A tryptophan, carried on a helix near a tyrosine and a methionine, marks the binding site on the target, a TonB C-terminal domain-containing protein from Sphaerotilus. The binder is a 66-residue minibinder with two helices joined by an acidic loop. All structures and effects described here come from computer prediction, not from measurement.

Target sequence: MACLPAFAQFQSVPPPQPLDEIATLATASARNASEYRIEAARHLYMRYWPQILDGKLPPMLHAVAAFRTTVDSRGRITDLRITRYPASAHEVVPWIQRLVYAAEPYPPPPRGMKSVVYPEVWLVTAEGRFQLHTLSEGQADSDDPAE

Starting binder: RKITKRELAKIFSAFMVAFREMIRRILGEGDDDDDDDETERRIRELSKALMREMMKVLKEYQRQNQ

Co-folded model of the target and the binder:
């Protein structure tokens, strides 16, 4: 397959992987929003594993975007608010939003919560691969913080 | 030998059983007075390791089915 220009890479979204066991995996242990953030990141990694970048991130990323996400008791996204816009490559934002919604249902909120709000940072390369800050291995030889 | 979709699900189930047991140990080992940040850090590191192992299996599965 021929290599696509960066903006064209984000015109369509990859479908989430159909892993039926994800729901059973996702309900195991989160006791609060901090632990839920980790559980949700595992969920997204399993739903989009072909797009997860292996190993350390490159020193330069195509886009960095941060979101605050609200998940209800049925695992549905009821609010998805961008909290940090990427400096450029703005076409990545709707791409991320579509990926986030397409990965429903999410793990349910921690026990005793009807909904959970958590932050996440998406670290995206020009080739349409990504890591989430929560599970990131860090950047190679550059300590550029997530935006 | 090819990994079937059913065998893949069994492998993932086994990973998650082991993972839940390790999480249970982290939460129950008497370090409950530890900073919540340290508990979160241990869970994050275990989660990174789990994802690396699961993705190895998924890549092998994909290779066999191309």
């Amino acid at each position: 397959m021929a290599c696509l220009p960066a903006f064209a890479q984000f015109q369509s979204v990859p479908p989430p992987q159909p892993l039926d066991e994800i729901a059973t995996l996702a309900t195991a242990s989160a006791r609060n929003a901090s632990e839920y953030r980790i559980e949700a990141a595992r969920h997204l990694y399993m739903r989009y594993w072909p797009q997860i970048l292996d190993g350390k991130l490159p020193p330069m990323l195509h886009a960095v975007a941060a979101f605050r996400t609200t998940v209800d008791s049925r695992g549905r996204i009821t609010d998805l608010r961008i909290t940090r816009y990427p400096a450029s490559a703005h076409e990545v934002v709707p791409w991320i939003q579509r990926l986030v919604y397409a990965a429903e249902p999410y793990p349910p909120p921690p026990r005793g919560m009807k909904s959970v709000v958590y932050p996440e940072v998406w670290l995206v390369t020009a080739e349409g691969r990504f890591q989430l800050h929560t599970l990131s291995e860090g950047q190679a030889d550059s300590d550029d913080p997530a935006e | 030998r090819k990994i079937t979709k059913r065998e893949l699900a069994k492998i993932f189930s086994a990973f998650m059983v082991a993972f839940r047991e390790m999480i249970r140990r982290i939460l129950g080992e008497g370090d409950d007075d530890d900073d919540d940040d340290e508990t979160e850090r241990r869970i994050r590191e275990l989660s990174k390791a789990l994802m690396r192992e699961m993705m190895k299996v998924l890549k092998e599965y994909q290779r066999q089915n191309q």

Each mutant is compared with the parent sequence, the best design up to that point. Mutated residues belong to the binder, and their contact partners to the target.

## Mutant 1

Arg24 to Ala changes a first-helix residue with no lasting contact, and Lys59 to Arg a second-helix residue salt-bridged to target Asp54. The mutant is predicted to bind more tightly and becomes the parent sequence. Arg59 keeps the bridge and hydrogen-bonds to the backbone of Trp49 and Ile52, despite the like charge of target Arg129 nearby. Its branched tip offers more donors than lysine's, which may help, although neither mutation is tested alone.

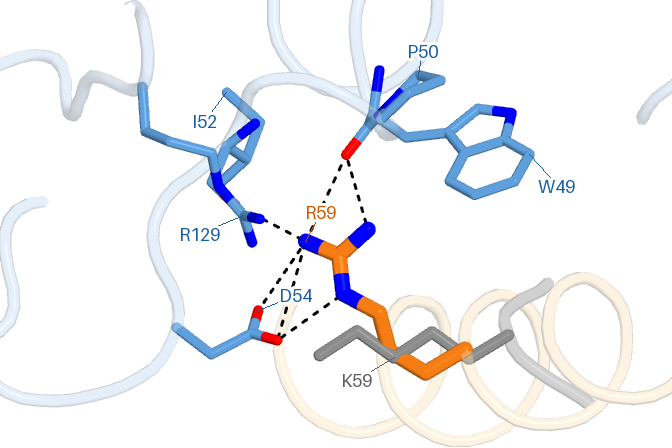
Lys59 to Arg beside target Trp49, Ile52, Asp54 and Arg129, with the old side chain gray, the new one orange and the target blue. Here and below, any dashes link polar atoms that lie close in one sampled model; the description keeps to bonds found in a majority of the models.

## Mutant 2

The mutations are Phe12 to Leu, Ser13 to Ala, Met16 to Gln and Leu58 to Met. Phe12 lies against target Ile22 and Met46, Met16 against Leu25, and Leu58 against Trp49; Ser13 has no partner. Predicted binding is essentially unchanged, and the parent sequence stays. Leu12 exchanges Met46 for Ala23, Gln16 adds hydrogen bonds to the target backbone, and Met58 reaches Leu19 and Met46. Gains and losses may cancel.

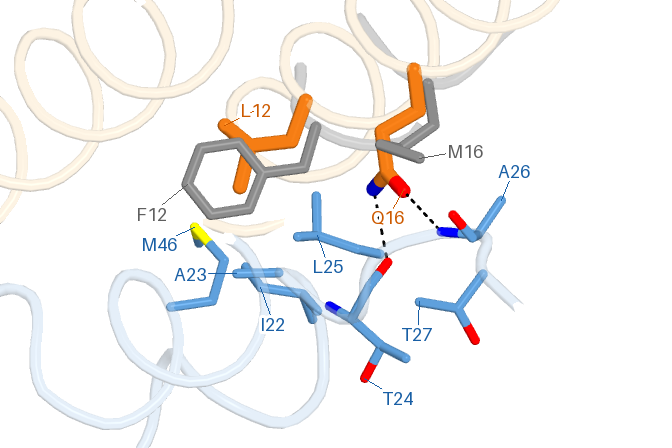
Met16 to Gln and Phe12 to Leu near target Ile22, Leu25 and Met46.

## Mutant 3

Arg42 to Leu and Met55 to Ile both fall in the second helix. Binder Arg42 makes no stable contact, while Met55 meets target Tyr45, Trp49 and Ile52. This pair is predicted to bind more weakly and is dropped. The shorter, branched Ile55 misses Tyr45, and several first-helix contacts disappear, suggesting a poorer fit.

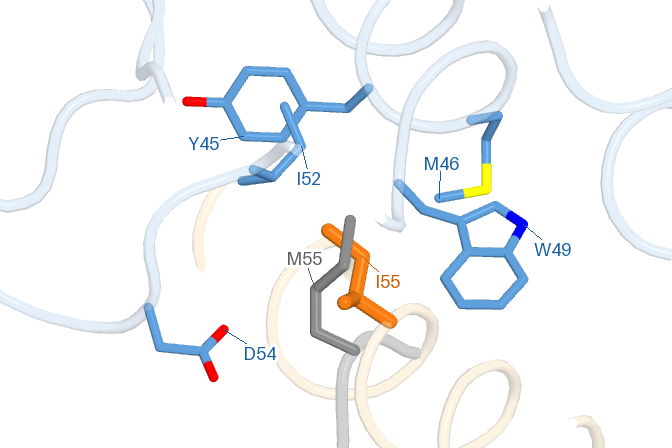
Met55 to Ile with target Tyr45, Trp49 and Ile52.

## Mutant 4

Met16 to Leu and Phe19 to Leu alter contacts with target Leu25, Thr27 and Arg42. They accompany Met51 to Phe, facing Arg42, Tyr45 and Met46, and Arg59 to His, at the Asp54 bridge. Binding is predicted to be much weaker, so none is kept. The binder shifts, neither leucine holds the target, and His59 only hydrogen-bonds to Asp54. Lost first-helix packing or the bulkier Phe51 could be responsible.

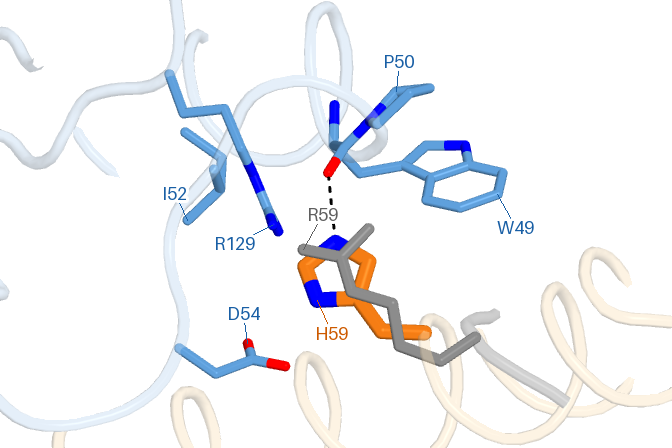
Arg59 to His with target Trp49, Ile52 and Asp54.

## Mutant 5

This mutant combines Ala9 to Lys, Leu27 to Arg, Glu40 to Val and Ser47 to Asp. Ala9 has no partner, Leu27 leans on target Arg31, Glu40 grazes Ser34 and Ile38, and Ser47 hydrogen-bonds to Arg42. It is predicted to bind more tightly and takes over as the parent sequence.

Asp47 forms a salt bridge with target Arg42. Arg27 forms one with Glu35 and bonds to the Ser29 backbone, though it lies close to the positive Arg31. Lys9 meets Glu21, and Val40 rests on Ser34. Better charge matching is a plausible cause, but no mutation is isolated.

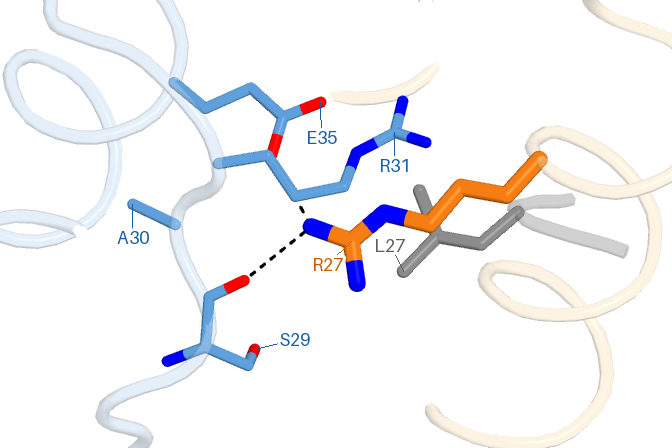
Leu27 to Arg with target Ser29, Arg31 and Glu35.

## Mutant 6

Lys48 to Arg is paired with Leu58 to Met. Lys48 contacts target Leu135 and the Ser136 backbone, and Leu58 contacts Trp49. The pair is predicted to bind more weakly and is set aside. Both new residues keep the old contacts, with Arg48 adding Glu137 and Met58 adding Leu19 and Met46, so the contacts do not explain the decline.

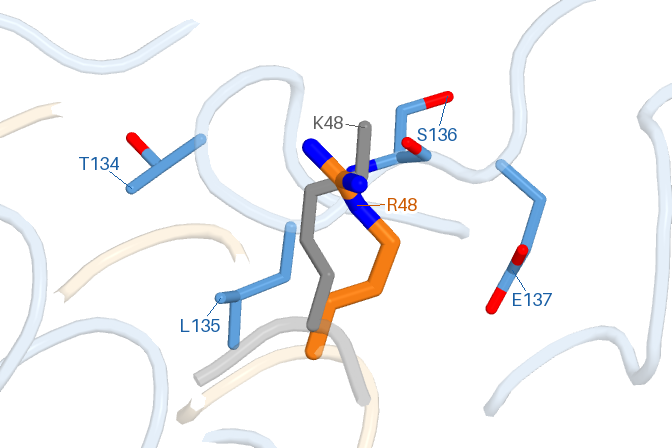
Lys48 to Arg with target Leu135, Ser136 and Glu137.

## Mutant 7

Lys48 to Arg, beside target Leu135 and Ser136, now comes with Glu45 to Lys, at a second-helix position without a partner. Predicted binding stays about the same, as does the parent sequence. Lys45 remains free, while Arg48 gives up the Ser136 bond and touches Glu137. Either long, basic residue seems tolerable at position 48.

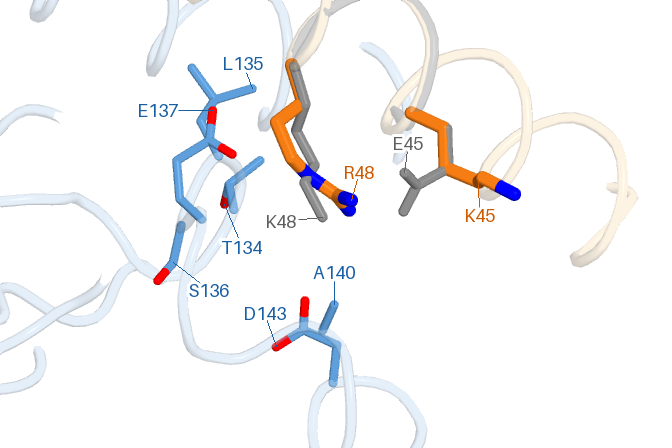
Lys48 to Arg and Glu45 to Lys near target Leu135, Ser136 and Glu137.

## Mutant 8

Glu45 to Lys, which has no contact to lose, joins Leu58 to Met, next to target Trp49. Weaker binding is predicted, and both are discarded. Met58 touches Leu19 as well as Trp49. Mutants 6 to 8 together implicate this methionine, perhaps because it is more flexible than leucine. Any cost depends on context, since mutant 2 carries it without a net loss.

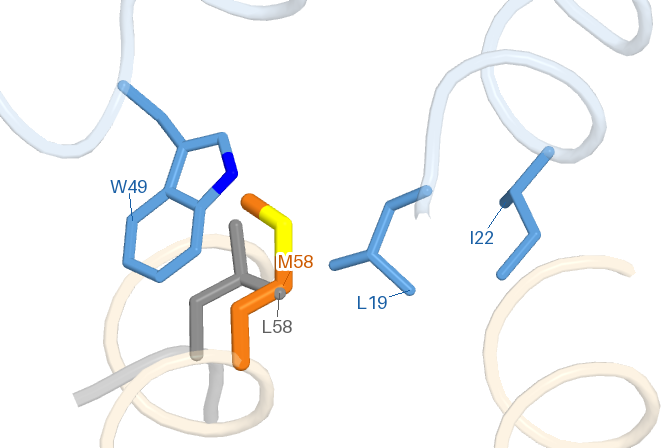
Leu58 to Met with target Leu19, Ile22 and Trp49.

## Mutant 9

Asp34 to Tyr, in the loop, comes with Ile43 to Ala, Arg44 to Val and Asp47 to Gly. The Asp34 backbone bonds to target Asn32, and the other three surround Ile38. Arg44 also bonds to the backbone of His133 and Thr134, and Asp47 pairs with Arg42. The mutant is predicted to bind far more weakly and is abandoned. Those polar links vanish, and Ala43 loses contact. The smaller side chains probably leave Ile38 poorly covered, and glycine may loosen the helix.

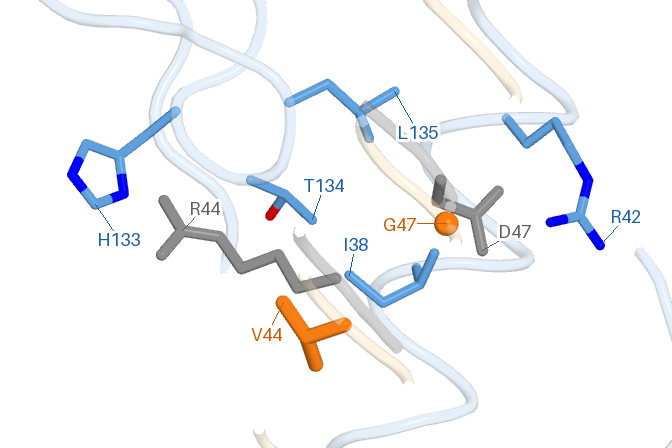
Arg44 to Val and Asp47 to Gly with target Ile38, Arg42, His133 and Thr134.

## Mutant 10

Lys9 to Tyr and Arg20 to Phe replace first-helix residues that touch target Glu21 and skim Ala26, respectively. The result is predicted to bind more weakly, leaving the parent sequence in place. Tyr9 meets Ile22 instead, Phe20 makes only glancing contact, and binder Lys5 loses Glu21. This acidic spot may prefer basic neighbors.

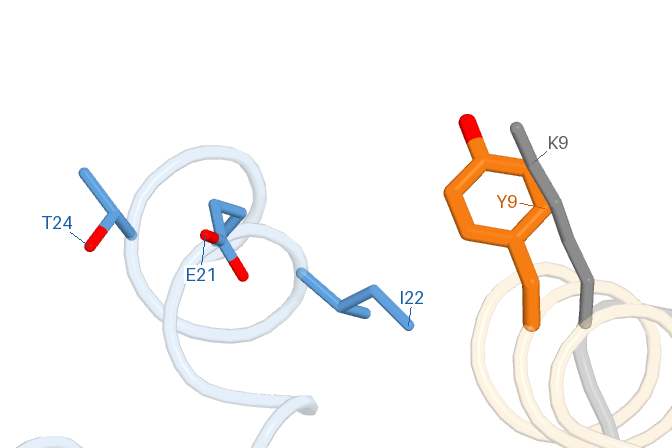
Lys9 to Tyr with target Glu21, Ile22 and Thr24.

## Mutant 11

Phe15 to Leu alters a contact with target Leu25, and Arg59 to Tyr replaces the partner of Asp54. Little change in binding is predicted, and neither is adopted. Leu15 falls short of the target, while Tyr59 rests against Trp49 without arginine's polar bonds. Aromatic packing may compensate, so the Asp54 bridge appears dispensable here.

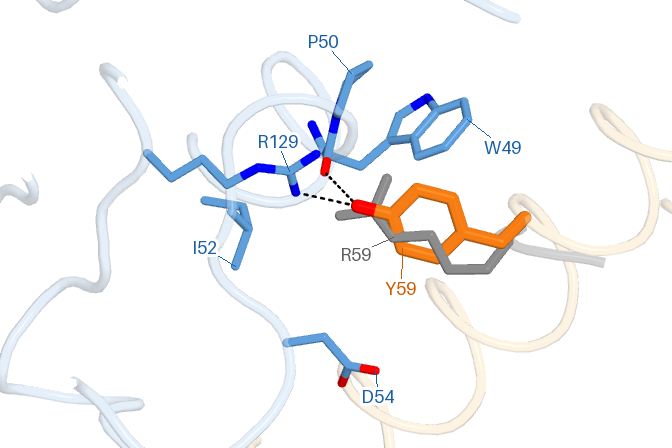
Arg59 to Tyr with target Trp49, Ile52 and Asp54.

## Mutant 12

The second helix receives Arg44 to His, Met55 to Arg, Leu58 to Tyr and Arg59 to Phe. Arg44 holds target Ile38, His133 and Thr134, while the others gather around Trp49, with Arg59 bridging to Asp54. The predicted outcome is much weaker binding, and the mutant goes no further. His44 retains only the Thr134 backbone bond. Arg55 takes over the Asp54 bridge, and both new rings meet Trp49 and Pro50. The lost hold on Ile38, or a charge in methionine's nonpolar place, may outweigh that packing.

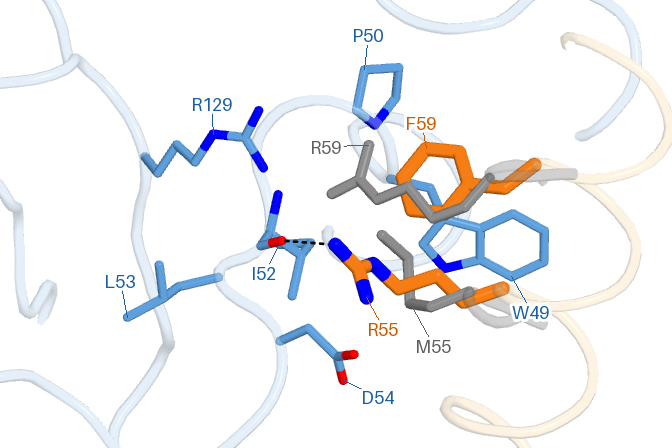
Met55 to Arg and Arg59 to Phe with target Trp49, Pro50, Ile52 and Asp54.

## Mutant 13

Lys5 to Arg and Lys9 to Gln change the neighbors of target Glu21, while Arg27 to Ala and Arg59 to Phe change the partners of Glu35 and Asp54. The design is predicted to bind far more weakly and is not retained. The first three new residues only brush the target, and Phe59 sits against Asp54 without a bridge. Losing charge pairing across the site at once is the likely cost.

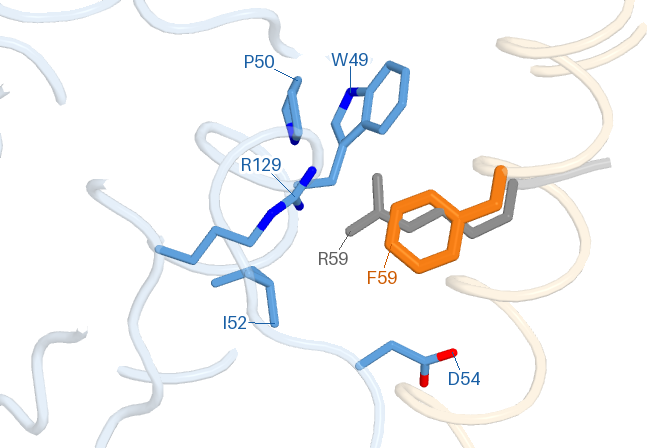
Arg59 to Phe with target Trp49, Asp54 and Arg129.

## Mutant 14

Arg20 to Gln, Arg27 to Gln, Asp32 to Glu and Gln62 to Ser are made together. Arg20 grazes target Ala26, Arg27 bridges to Glu35, Asp32 is free in the loop, and Gln62 touches Trp49. Predicted binding weakens, so the parent sequence stands. Ser62 keeps its contact, and Gln20 and Glu32 make only faint ones. Gln27 holds Glu35 through a neutral hydrogen bond, possibly a poorer substitute for the salt bridge.

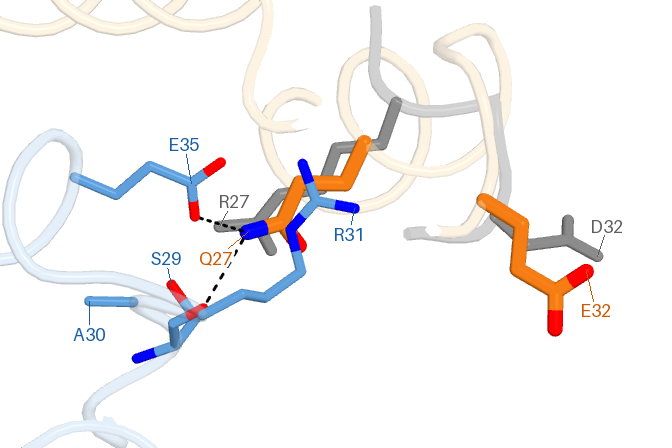
Arg27 to Gln and Asp32 to Glu near target Ser29, Arg31 and Glu35.

## Mutant 15

Phe12 to Leu and Met16 to Gln return, with Asp32 to Glu and Asp34 to Gly. Phe12 now spans target Glu21, Ile22, Thr24 and Leu25, and Met16 shares the last two. Asp32 is free, and the Asp34 backbone bonds to Asn32. The mutant is predicted to bind more weakly and is passed over. Of the new residues, only Gln16 stays in contact. Leu12 does reach the target in mutant 2, so the cost may depend on this parent sequence or on the loop mutations.

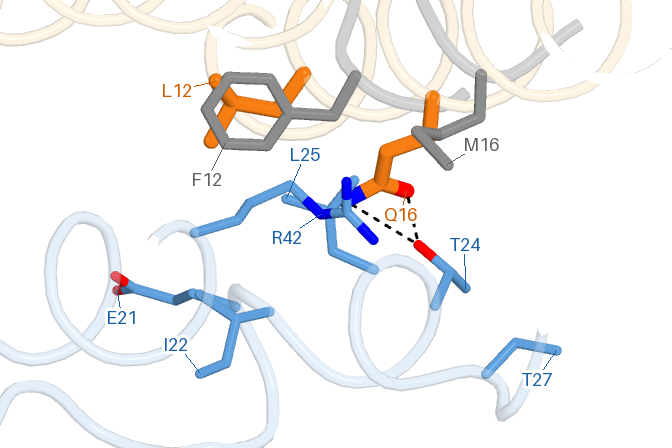
Met16 to Gln and Phe12 to Leu with target Glu21, Ile22, Thr24 and Leu25.

## Mutant 16

Phe12 to Met changes the ring covering target Ile22 and its neighbors, and Tyr61 to Gln a second-helix residue that skims Leu19. Binding is predicted to be weaker, and the parent sequence is kept. Neither new side chain holds the target, and binder Lys5 loses Glu21. As in mutant 15, a broad ring seems to suit position 12 in this parent sequence.

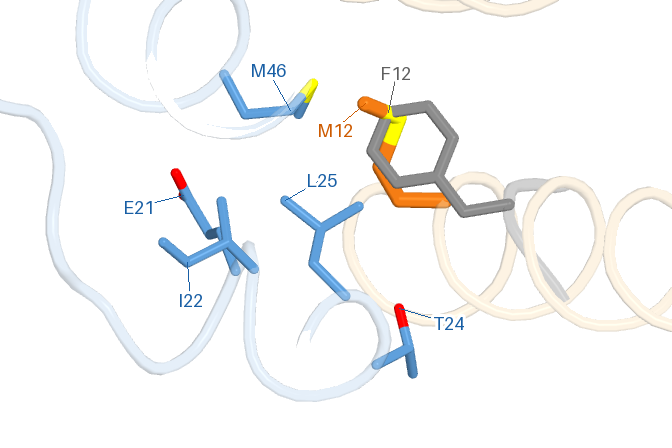
Phe12 to Met with target Glu21, Ile22, Thr24 and Leu25.

## What the target wants

The best design is mutant 5, which carries Arg24 to Ala and Lys59 to Arg along with Ala9 to Lys, Leu27 to Arg, Glu40 to Val and Ser47 to Asp. It is predicted to bind far more tightly than the starting binder, with a confidently modelled interface.

Final binder: RKITKRELKKIFSAFMVAFREMIARIRGEGDDDDDDDETVRRIRELDKALMREMMKVLREYQRQNQ

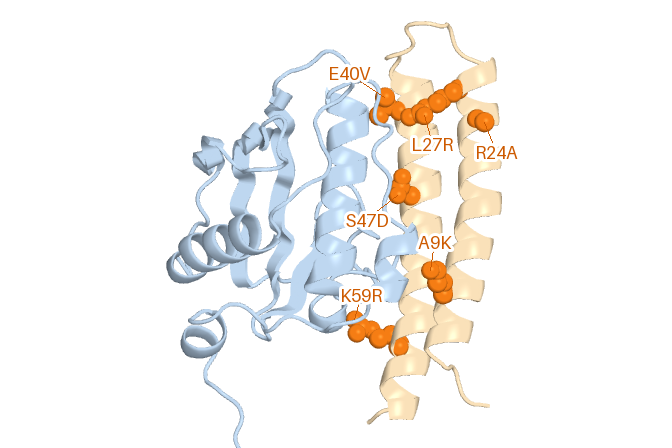
The final complex, with the target pale blue, the binder pale orange and side chains that differ from the start as orange spheres.

The predictions favor a nonpolar face supported by matched charges, although grouped mutations leave individual contributions uncertain. On the binder's first helix, Phe12 and Met16 cover the target stretch around Leu25, and Phe19 meets target Arg42. On the second, Ile43 and Arg44 flank target Ile38, with Arg44 also bonding to the backbone of His133 and Thr134. Binder Met51, Met55 and Leu58 line target Tyr45, Trp49 and Ile52.

The favored charges are binder Asp47 against target Arg42, Arg27 against Glu35, and Lys5 and Lys9 near Glu21. Binder position 59 suits arginine but can tolerate tyrosine, and position 48 accepts lysine or arginine. The predictions argue against shrinking the side chains around target Ile38, removing several charge pairs together and, in this design, replacing binder Phe12 with leucine or methionine, or Leu58 with methionine.